# A nanobody against a GIY-YIG nuclease family protein

Our target was a GIY-YIG nuclease family protein from the PVC group of bacteria, possibly just one domain of it.

Target sequence: MPDIHRVPGVCRANPLTPTIFIMYFVYILQSLSSGRFYIGSTDNILRRFHEHQSGFTKSTRNRGPWHMPYYEIHKDRSAATNRERELKRKKSAESIRRIISHG

The site was a largely hydrophobic surface, taking in a helix with I45, L46, F49 and H50, a loop around M68, and a strand carrying Y71 and I73. Against it we had a nanobody, numbered sequentially along its chain, as is the target.

Starting binder: QVQLVESGGGVVQAGGSLRLSCAASGSISSLNISAWYRQAPGNVRRLVAAILSFNDRPNYEDSVRGRFTISRDNAENTVSLQMNSLKPEDTAIYYCNVLYLDEGTGRTRDSWGQGTQVTVSS

No affinities were measured, and every structure and outcome you will meet is a prediction. Each mutant was made from the best design so far, which I call the template.

## 1. F54L

We began in the binder's CDR2, where F54 rested against the target's I45, L46, F49 and M68. With F54L, binding was expected to stay about level with the template. Leucine kept F49 and M68 but let go of I45 and L46, while hydrogen bonds to the target backbone rearranged nearby. A fairly large aliphatic side chain apparently sufficed, though the template kept its phenylalanine.

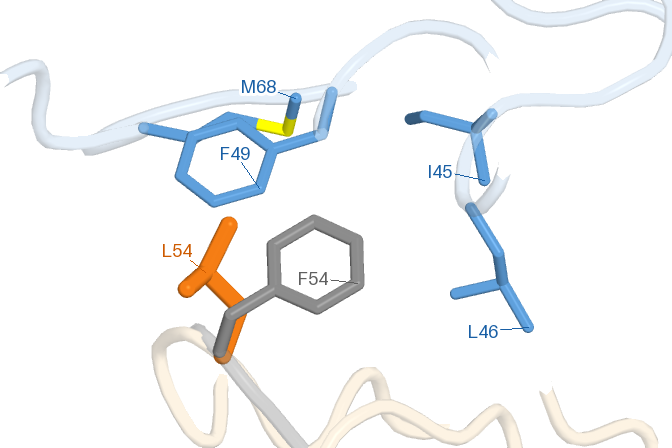
F54L beside target I45, L46, F49 and M68, with the old side chain gray, the new one orange and target residues blue. In every panel, a dashed line is a polar contact in that particular model; some don't hold up in repeat predictions, and the text doesn't count them.

## 2. F54V

F54V put a smaller, branched side chain on that same hydrophobic patch. This mutant was predicted to be a weaker binder than the template. The pose shifted, and valine touched the target's F49 and M68, just as leucine had. Those contacts alone cannot explain the difference, but valine may have filled the space less well.

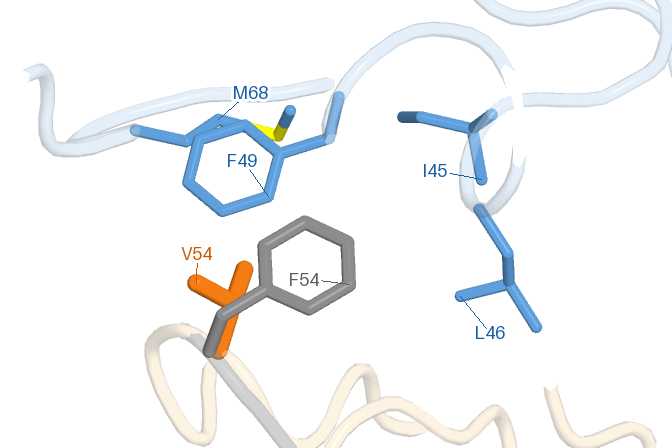
F54V with target I45, L46, F49 and M68.

## 3. L31I

In CDR1, the binder's L31 lay against the target's F49 and H50. L31I made the model bind worse. Isoleucine retained H50 but traded F49 for L46. Branching closer to the backbone perhaps made it a poorer fit against the aromatic ring.

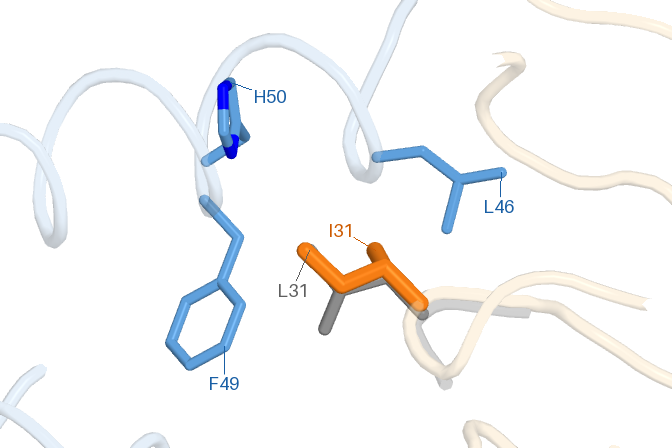
L31I with target L46, F49 and H50.

## 4. I51Y

The binder's I51, in CDR2, had no lasting contact with the target. After I51Y, expected binding was about level with the template. Tyrosine found no regular partner either, which probably explains the indifference, and the mutation was not kept.

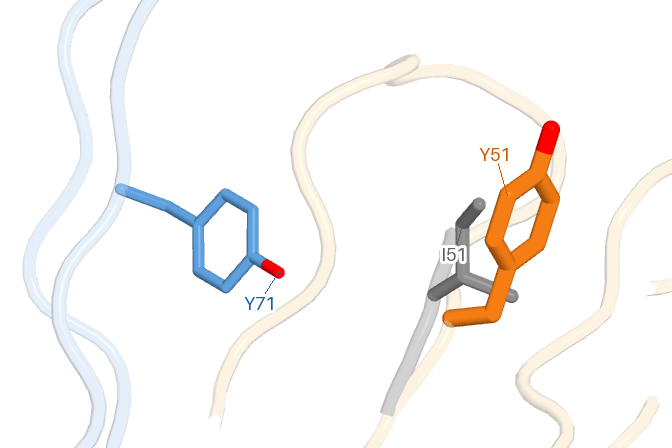
I51Y with target Y71.

## 5. L52E

Next door, the binder's L52 leaned on the target's Y71. The L52E mutant was predicted to be a far weaker binder than the template. It could not be placed on the target with confidence, so I have no new contacts to describe. A charged carboxylate was plausibly costly in such hydrophobic surroundings.

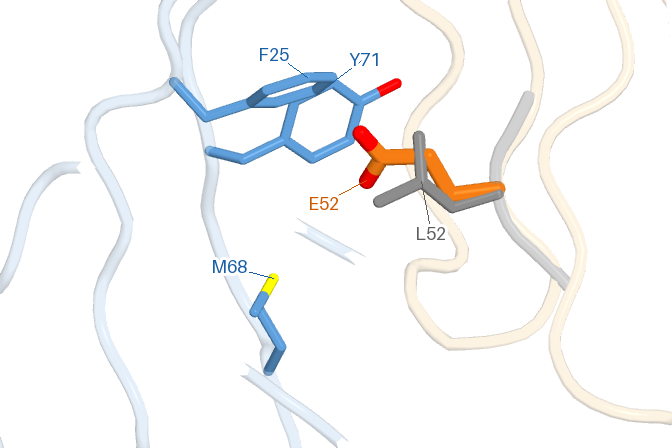
L52E laid onto the template's pose, with target F25, M68 and Y71.

## 6. F54E

F54E brought a charge to the binder position that covered the target's I45, L46, F49 and M68. It made the modelled binding worse. Glutamate touched H67 and M68 and hydrogen-bonded to the M68 backbone, but left the helix altogether. The new bond apparently did not repay the lost hydrophobic contact.

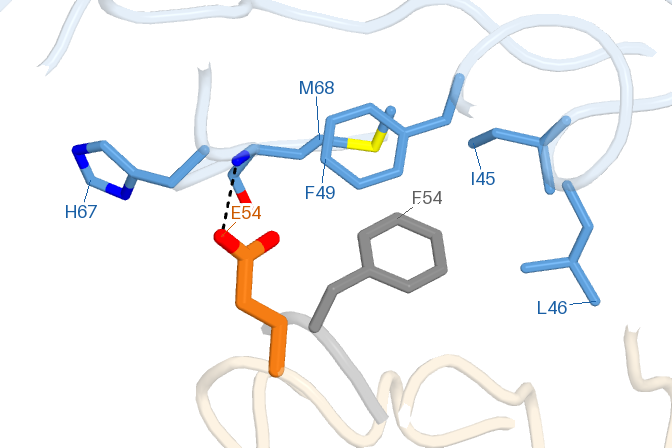
F54E with target I45, L46, F49, H67 and M68.

## 7. L99P

In CDR3, the binder's L99 only grazed the target's M23 and L46. With L99P, binding was expected to increase, and this mutant became the template. Proline merely brushed L46, so direct contacts do not explain the gain. Its ring restricts the backbone and may have steadied the base of the loop.

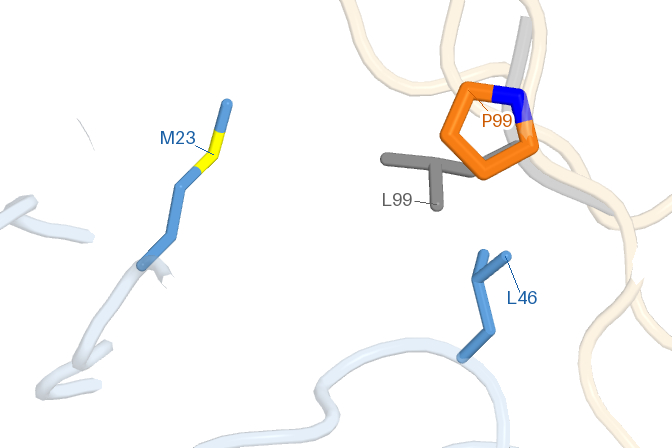
L99P with target M23 and L46.

## 8. I33L

In this template, I33 of the binder's CDR1 touched the target's L46. The I33L mutant was little different in predicted binding. Leucine met M23 instead, seemingly an even exchange of hydrophobic partners, and isoleucine stayed.

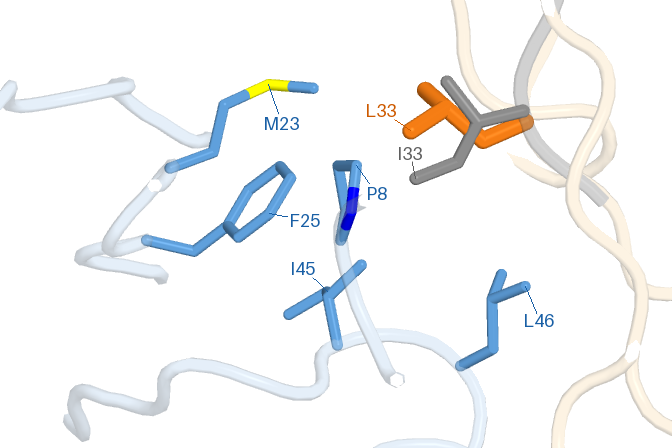
I33L with target P8, M23, F25, I45 and L46.

## 9. R57Y

Back in CDR2, the binder's R57 lay along the target's Y70, hydrogen-bonded through its own backbone to Y71, and also bonded to the backbone of I100. R57Y made the predicted binding far worse. No reliable pose emerged. A broad, rigid ring may not have fitted where the flexible arginine had run.

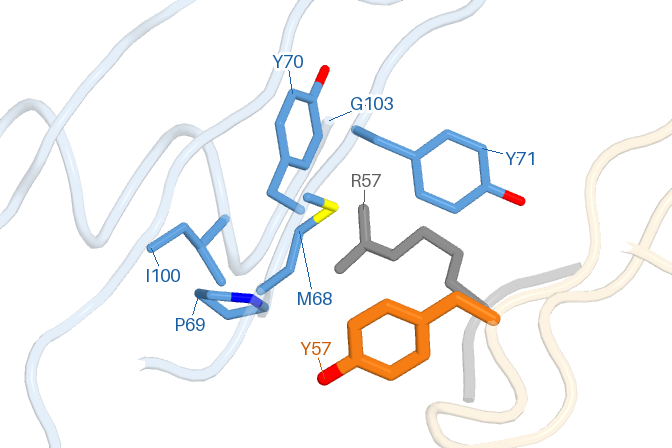
R57Y laid onto the template's pose, with target M68, P69, Y70, Y71, I100 and G103.

## 10. R57P

R57P changed the backbone as well as the side chain at this link to the target's Y70, Y71 and I100. Binding was expected to fall far below the template's. The binder adopted a different pose, with proline making no persistent target contact. Proline lacks an amide hydrogen and limits backbone angles, either of which could have disrupted the bond to Y71.

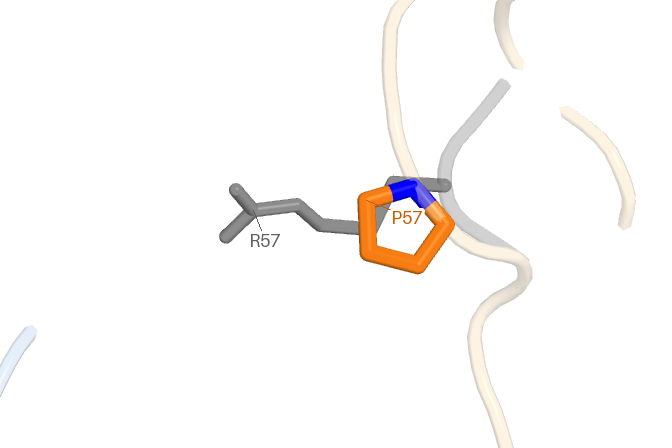
R57P with the template laid onto the new pose, where no target residue is close enough to be drawn.

## 11. D110F

The binder's D110, in CDR3, had no regular partner on the target. The D110F mutant was predicted to be a much weaker binder, and it yielded no trustworthy pose. The contacts do not explain this, although aspartate may have supported the loop's shape.

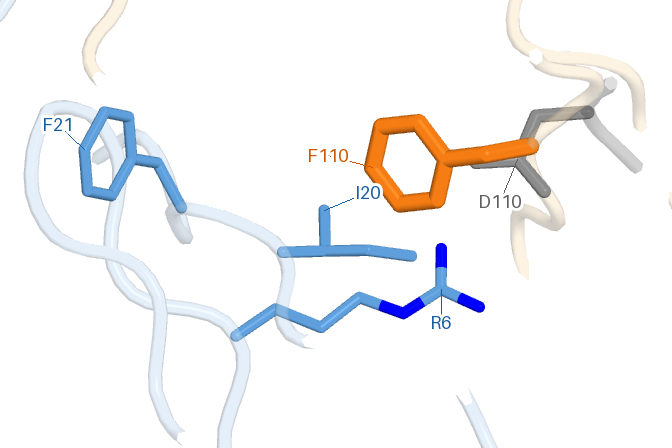
D110F laid onto the template's pose, with target R6, I20 and F21.

## 12. L52G

L52G removed the binder side chain that, in this template, touched the target's I45 and Y71. It made the computed binding far worse. As with glutamate, the complex could not be modelled with confidence. Glycine presumably left a hydrophobic gap and loosened CDR2.

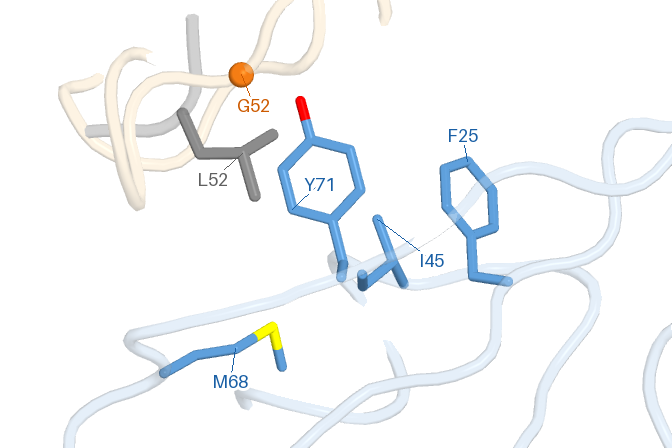
L52G with target F25, I45, M68 and Y71.

## 13. R57N

R57N put a short, neutral, polar residue in place of the binder's arginine beside the target's Y70, Y71 and I100. Binding was expected to remain about level. Asparagine gave up Y70 and I100 but preserved the backbone hydrogen bond to Y71, suggesting that this bond mattered more than arginine's charge or reach. The template kept R57.

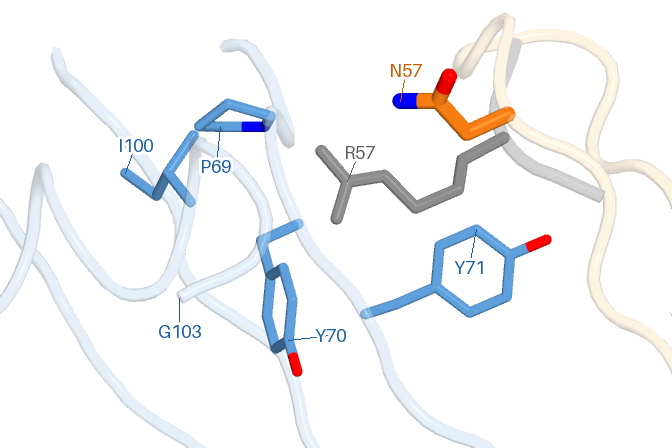
R57N with target P69, Y70, Y71, I100 and G103.

## 14. N55S

The binder's N55, also in CDR2, hydrogen-bonded to the backbone of the target's M68 and touched Y71. The N55S mutant was predicted to be a stronger binder, and it became the template, with L99P retained.

Serine kept both interactions and also nestled against M68. The pose shifted: binder F54 gained contact with target I45 and a backbone-to-backbone hydrogen bond with M68, while binder R57 bonded to the target's P69 backbone. The framework's R46 also moved away from the target's like-charged K75. The smaller side chain probably let CDR2 settle closer.

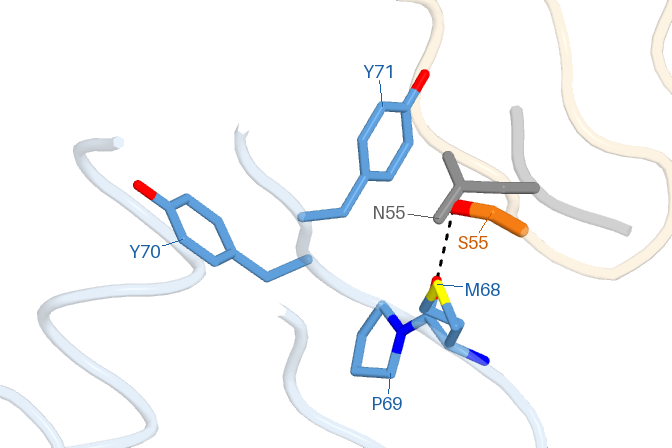
N55S with target M68, P69, Y70 and Y71.

## 15. L52F

L52F enlarged the binder's leucine, which now rested on the target's Y71. It made the modelled binding far worse. Phenylalanine reached F25 and I45 as well as Y71, yet binder S55 lost its own contact with Y71. I suspect the ring crowded the loop, so touching more of the target did not mean fitting it better.

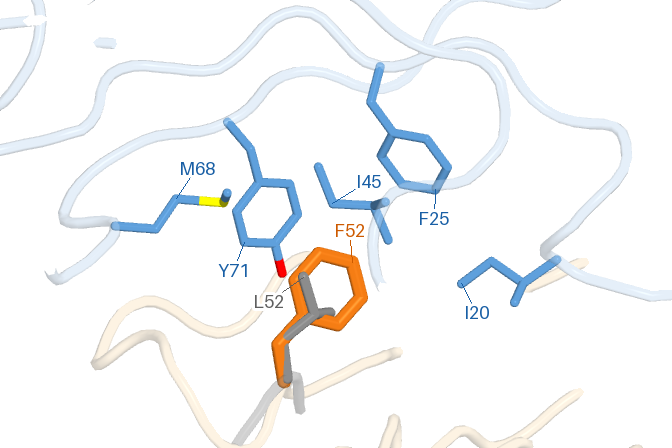
L52F with target I20, F25, I45, M68 and Y71.

## 16. R57F

In this template, binder R57 touched the target's Y70 and hydrogen-bonded to P69, Y71 and I100. With R57F, binding was expected to drop steeply. Phenylalanine retained only Y70. Since asparagine had been tolerated, the likelier problem was a bulky ring displacing the backbone bond to Y71, which could also account for tyrosine.

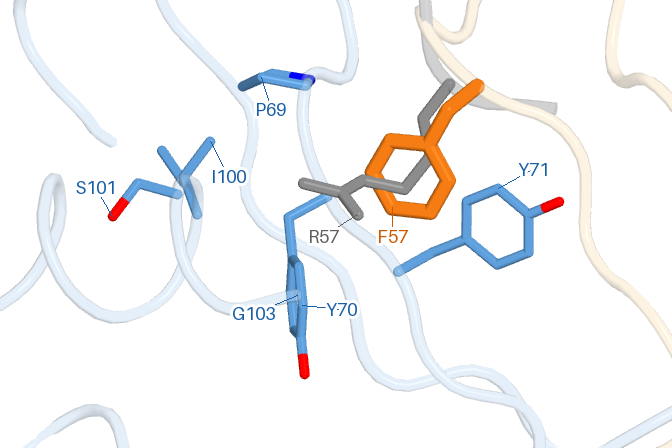
R57F with target P69, Y70, Y71, I100, S101 and G103.

## What the predictions favor

The best design was N55S/L99P, which had a confidently modelled interface and was predicted to bind far better than the starting nanobody.

Final binder: QVQLVESGGGVVQAGGSLRLSCAASGSISSLNISAWYRQAPGNVRRLVAAILSFSDRPNYEDSVRGRFTISRDNAENTVSLQMNSLKPEDTAIYYCNVPYLDEGTGRTRDSWGQGTQVTVSS

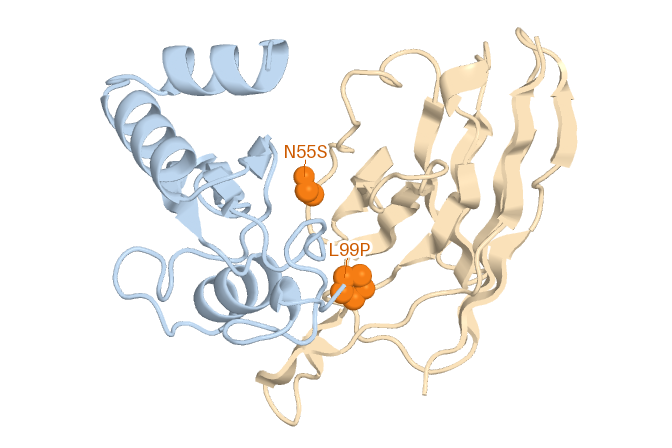
The final complex, with the target pale blue, the binder pale orange and the side chains changed from the start as orange spheres.

So what did this target want? The predictions favored a close-fitting CDR2 that combined hydrophobic contact with hydrogen bonds along the target's M68 to Y71 stretch. Binder position 52 needed leucine against target Y71, with charged, tiny and aromatic replacements all heavily penalized. Position 54 suited a large hydrophobe, phenylalanine or leucine, over target F49 and M68, while 55 did better with small, polar serine. Position 57 accepted arginine or asparagine, both of which preserved the backbone bond to target Y71.

Outside CDR2, the models preferred leucine at binder position 31, against target F49 and H50, and proline at 99, which ended up beside target F21. Position 33 took either isoleucine or leucine. The predictions argued against valine or glutamate at 54, aromatic rings or proline at 57, and phenylalanine at 110, even though the original aspartate there had no lasting hold on the target.